The binder covered a face of the target built mostly from β-strands, with a short loop at one edge and a mix of nonpolar, aromatic and charged side chains across it. The target was a DUF3127 domain-containing protein from an uncultured Caudovirales phage, and the binder was an 80-residue minibinder with three helices. All structures and binding outcomes described here came from computation, not from measurement.

Target sequence: MEELKAKGSIVLIGEPRQVSEKMNLREFVLSIGDKYPQLVQFQAVNERVKFLDGAKVGQECEVKFDLRGREYNGKYYVSLNAWDIRVEAAAPALKPISDEIDDDLPF

Starting binder sequence: NDDDDDDDDGGGAAAVRRIKRRIARAFDRLFDKIERSGGSSRRLYDLLNINIMIYMMVERDPDNVDDAREMLREVEDAAN

In the starting model, helix 1 of the binder lay along the target's V19 to M23. Helix 2 crossed the strands, reaching from the target's R17 and E27 to its D66 and R68, and helix 3 rested against the target's R70, Y72 and Y77. Every swap was made in the binder, and each mutant was compared with the running best, initially the starting design.

The D28M mutant, in helix 1, scored far below the starting design. The aspartate had hydrogen-bonded to the target's S20 and to the backbone of E21 and K22, while the mutant could not be placed on the target with confidence. Methionine cannot reproduce that network, which probably mattered more than relieving the repulsion from the target's E21.

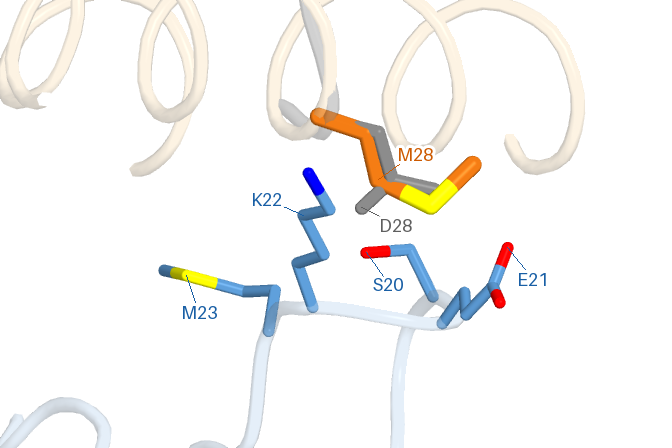
D28M overlaid on the starting pose near the target's S20, E21, K22 and M23, with the old side chain gray, the new one orange and target residues blue. Dashes in these pictures mark polar contacts in a single prediction; the discussion ignores those that don't recur across predictions.

With F31K, one turn further along helix 1, predicted binding was far weaker. The phenylalanine had rested against the target's K22 and M23, and no reliable binding position emerged without it. Lysine likely cost twice, removing a broad nonpolar surface and putting a positive charge beside K22.

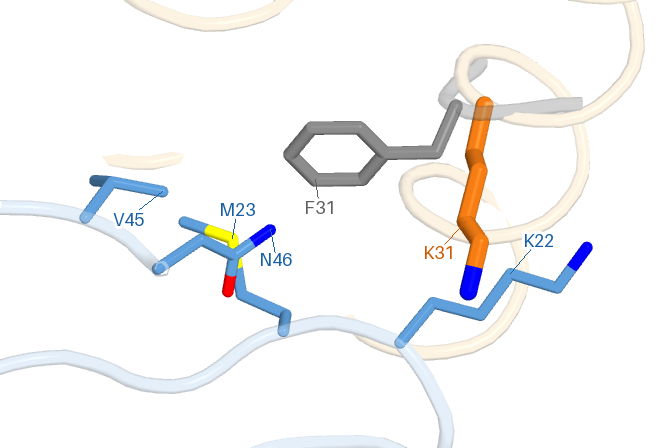
F31K overlaid on the starting pose, with the target's K22, M23, V45 and N46.

F31N also came out behind the starting design in the prediction, and its placement was again uncertain. Asparagine is neutral, so charge alone could not explain this position's sensitivity. A small polar amide was presumably a poor replacement for a ring lying against the hydrocarbon parts of the target's K22 and M23.

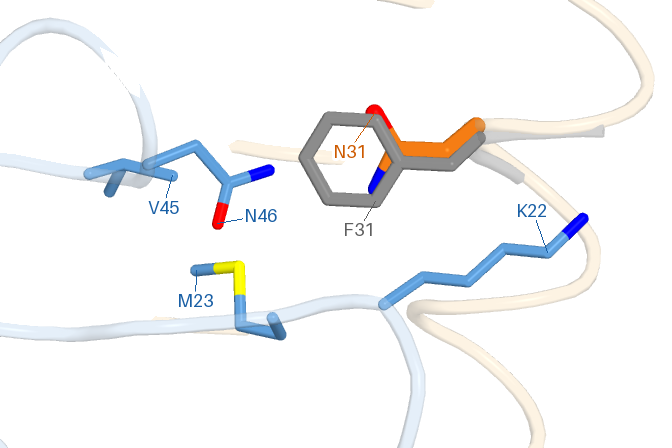
F31N overlaid on the starting pose, with the target's K22, M23, V45 and N46.

N49L, in helix 2, was superior by the score and became the running best. The asparagine had hydrogen-bonded to the target's D66 and N81. Leucine gave up those bonds but nestled against D66, R68 and N81, while the binder's Y45 gained contact with the target's D66 and the binder's M53 with V78. Despite its polar lining, this spot seemed to reward close packing, perhaps because burying leucine carries little cost in lost bonds to water.

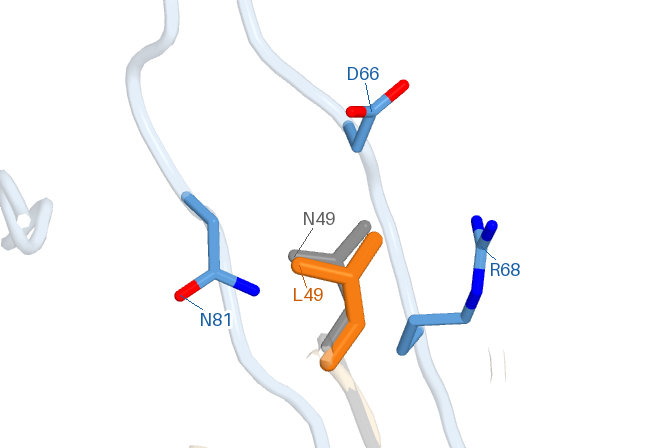
N49L among the target's D66, R68 and N81.

Predicted binding was stronger with E59K, near the end of helix 2, and this swap joined N49L in the running best. The glutamate had formed a salt bridge with the target's R17 but sat close to the like-charged E27. Lysine bridged to E27 instead, apparently the more useful partner. Packing shifted too: the binder's I52 and Y55 picked up the target's Q43 and M23, respectively, and the binder's F27 traded the target's V19 for K22.

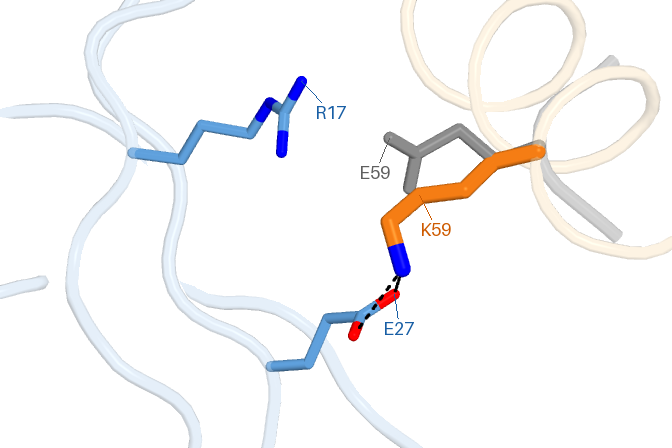
E59K with the target's R17 and E27.

The combined mutant Y45K/D66P/E70A/N80Q scored above the running best, and all four swaps were carried forward. In helix 2, K45 dropped the tyrosine's hydrogen bond to the target's D66, and in helix 3, A70 touched the target's Y72 as the glutamate had. The binder's positions 66, in helix 3, and 80, at the chain's end, had no lasting target contact before or after. Its R60 also lost a hydrogen bond to the backbone of the target's V78. These contacts did not explain the gain, and no single swap could be credited.

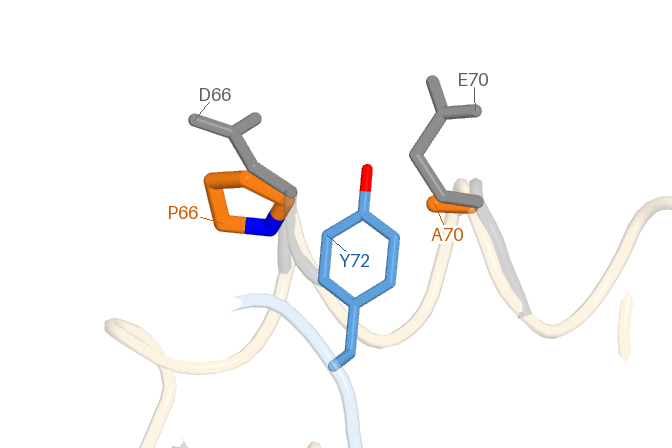
The binder's E70A and D66P swaps, with the target's Y72.

F31I was inferior by the score to this new running best. Isoleucine still touched the target's K22, as phenylalanine had, and the binder's A24 regained contact with S20. Taken with the lysine and asparagine results, this suggested that nonpolar character was not enough at position 31, and that the size or flatness of the ring mattered.

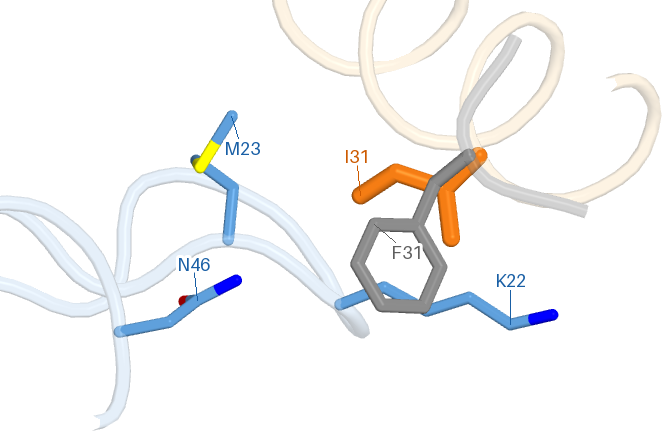
F31I beside the target's K22, M23 and N46.

G11D, in the loop before helix 1, came out behind in the prediction. Neither residue made a persistent contact with the target. The only interface change, the binder's K59 no longer lying close to the target's R17, offered no explanation. Adding a charge next to the binder's run of aspartates, or losing glycine's flexibility, may have contributed.

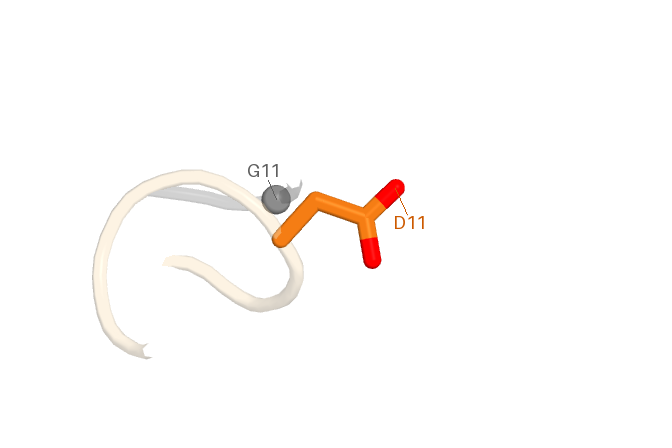
G11D, with no target residue near enough to be drawn.

A13P/I23L/A26T/R60Q scored below the running best. The three helix 1 positions had no stable target contact in either form. In helix 2, R60 had grazed the target's Q41, Q43 and V78, whereas glutamine grazed only Q41, and the binder's Y55 lost the target's M23. Proline and threonine both suit a helix less well than alanine, so helix 1 may have suffered, but the loss could not be assigned to any one swap.

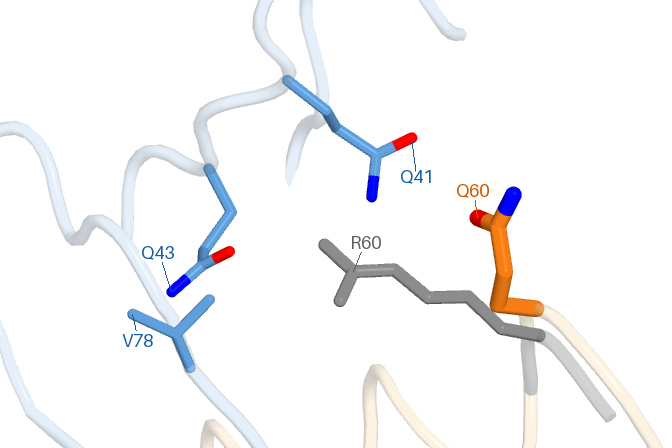
R60Q near the target's Q41, Q43 and V78.

For K33L, in helix 1, predicted binding was weaker. Neither side chain engaged the target, yet contacts moved elsewhere. Helix 1 gained packing against the target's V19, S20 and E21, while the binder's F27 lost K22 and its I52 lost Q43 and V45. The effect was presumably indirect, perhaps a change in how the helices sat on the strands.

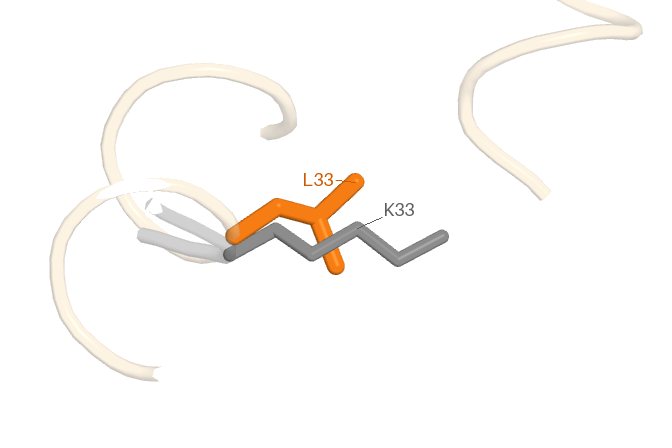
K33L, with no target residue within drawing range.

M53Y, in the middle of helix 2, was far inferior by the score. The methionine had lain against the target's G69, R70, Y77, V78 and S79, and the tyrosine mutant yielded no trustworthy complex. Glycine's lack of a side chain can leave a shallow hollow on a strand. Flexible methionine probably followed that contour in a way a bulky, rigid ring could not.

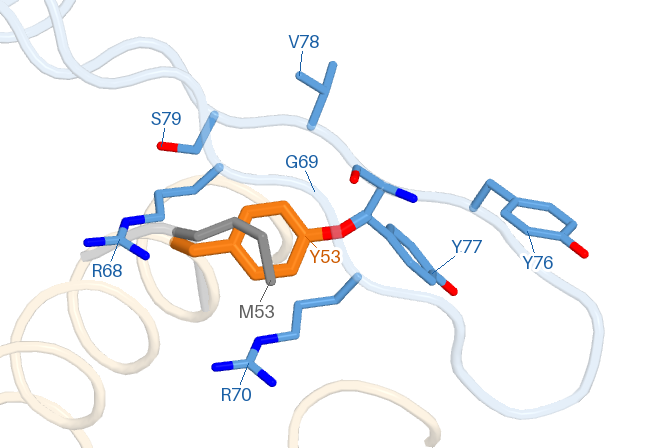
M53Y overlaid on the earlier pose, with the target's R68 to R70 and Y76 to S79.

The M53S mutant fell far behind the running best in the prediction. Serine only brushed the target's S79, leaving the rest of methionine's site unfilled. Nearby, the binder's L49 lost the target's D66 and its I50 lost R68, although its M56 gained L25. Avoiding bulk was evidently not enough, and the site seemed to need a nonpolar chain long enough to fill it.

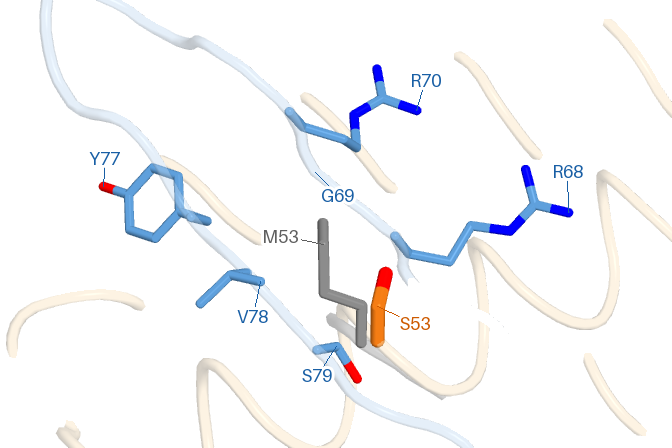
M53S with the target's R68 to R70 and Y77 to S79.

F27W, in helix 1, scored below the running best. Tryptophan kept phenylalanine's contacts with the target's K22 and M23, reached V45 and added a hydrogen bond to the K22 backbone. Other small gains appeared, but the binder's Y55 lost its contact with M23. The larger ring may have disturbed neighboring packing, though the contacts gave no clear reason for the decline.

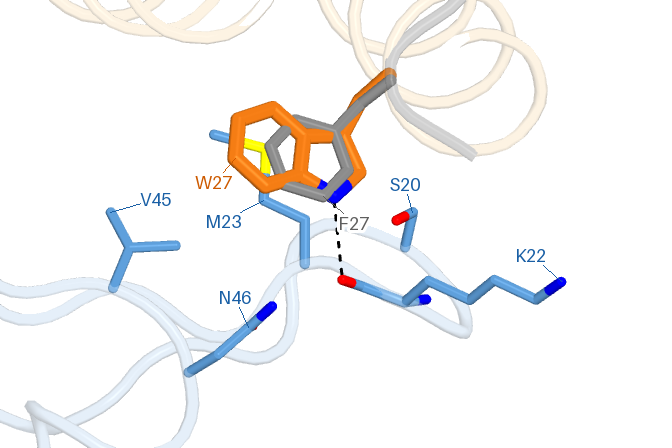
F27W with the target's S20, K22, M23, V45 and N46.

I52V, in helix 2, was about level with the running best by the score and was not carried forward. Valine preserved isoleucine's contacts with the target's Q43 and V45 and also touched L25. Both residues are branched and nonpolar, and this patch appeared indifferent to one carbon fewer.

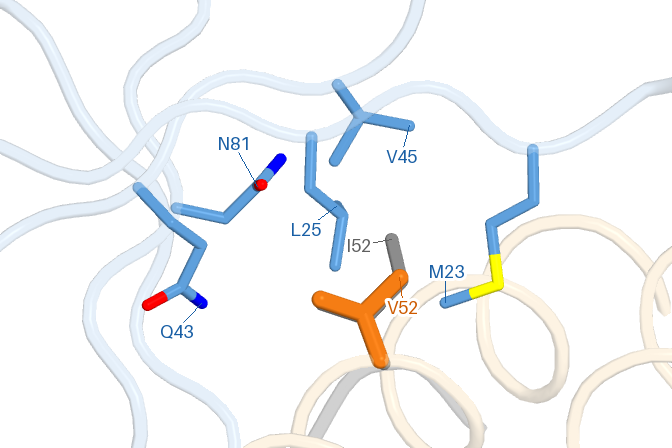
I52V with the target's M23, L25, Q43, V45 and N81.

Predicted binding was far weaker for L49K. Lysine formed a salt bridge with the target's D66, but it brought its charge close to R68 and gave up leucine's packing against D66 and N81. The binder's I50 also lost the target's R68 and R70, and its I52 lost Q43. As with the original asparagine, a polar bond here seemed worth less than leucine's fit, and repulsion from R68 probably made matters worse.

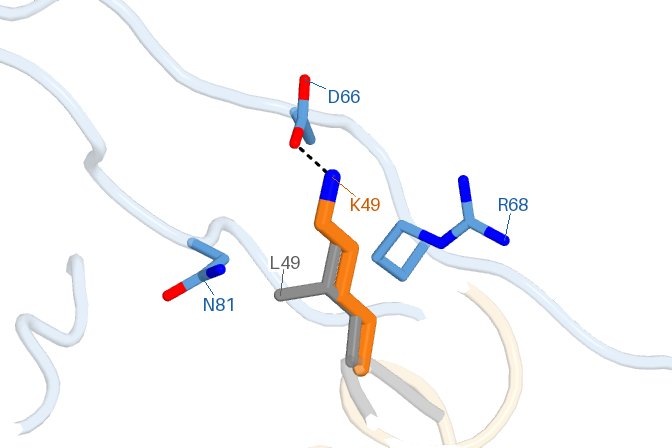
L49K among the target's D66, R68 and N81.

The F31I/K45N/I50M/K59E mutant was inferior by the score. I31 still touched the target's K22, and the binder's position 45 stayed off the target. M50 kept the target's R70 but lost R68, while E59 restored both the salt bridge to R17 and the repulsion from E27. The binder's M71 also lost the target's Y77. The result agreed with the earlier single swaps at positions 31 and 59, but said little about K45N or I50M individually.

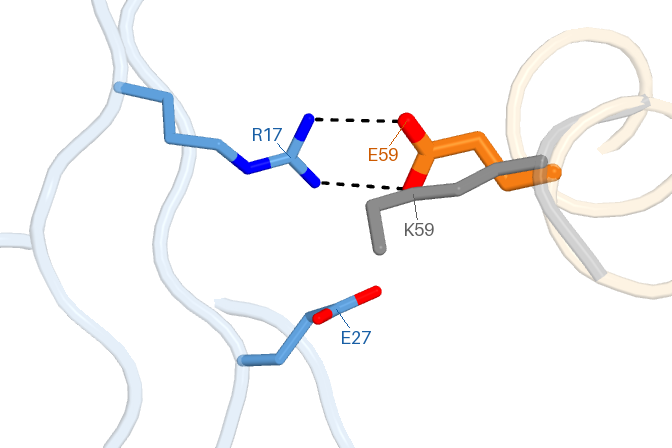
K59E with the target's R17 and E27.

M53H scored far below the running best. Of methionine's partners, histidine retained only the target's Y77, and the binder's I50 and Y55 lost R68 and M23, respectively. New helix 1 contacts with the target's V19 to E21 did not compensate. Together with tyrosine and serine, this polar ring pointed to a site that needed methionine's combination of length, flexibility and nonpolar surface.

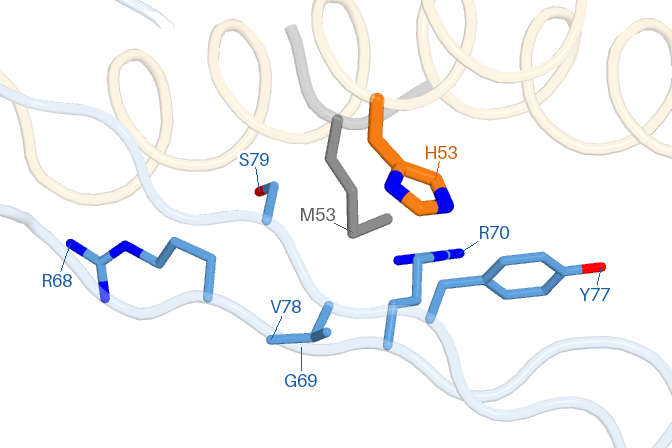
M53H with the target's R68 to R70 and Y77 to S79.

The best design overall was therefore Y45K/N49L/E59K/D66P/E70A/N80Q. It came out far ahead of the starting design in the prediction, and its interface was modelled with confidence.

Final binder sequence: NDDDDDDDDGGGAAAVRRIKRRIARAFDRLFDKIERSGGSSRRLKDLLLINIMIYMMVKRDPDNVPDARAMLREVEDAAQ

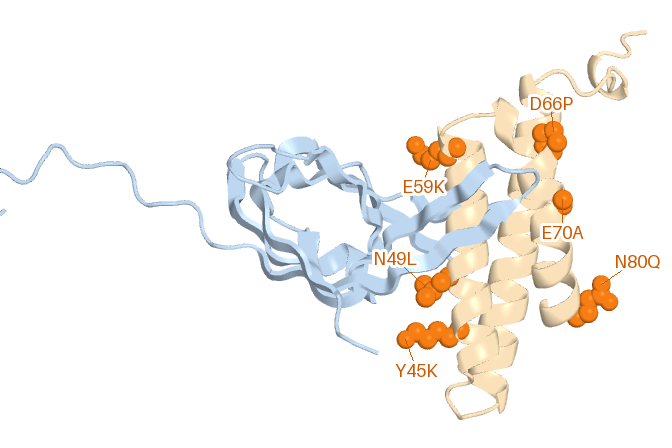
The whole final complex, with the target pale blue, the binder pale orange and the side chains that differ from the start as orange spheres.

Across the target's strands, the predictions favored a closely fitted nonpolar face on helix 2. They wanted methionine at binder position 53, against the target's G69, R70 and Y77 to S79, and leucine at 49, against D66, R68 and N81. Either isoleucine or valine served at 52, over the target's Q43 and V45. At binder position 59, they preferred lysine paired with the target's E27 to glutamate paired with R17.

At the target's loop, the predictions favored aspartate at binder position 28, bonded to S20 and the E21 and K22 backbone, flanked by phenylalanines at 27 and 31. The final model also held salt bridges from the binder's D32, D46 and E74 to the target's K22, R68 and R70, respectively, and packed the binder's D67 and M71 against Y72 and Y77. Those positions were never varied, so their importance remained untested.

The predictions argued most strongly against rings or a short polar side chain at binder position 53, lysine at 31 or 49, and losing the hydrogen bonds at 28. They also disfavored asparagine or isoleucine at 31, tryptophan at 27, and the off-interface swaps G11D and K33L. An added hydrogen bond or salt bridge did not by itself improve predicted binding, and keeping the existing packing intact appeared to matter more.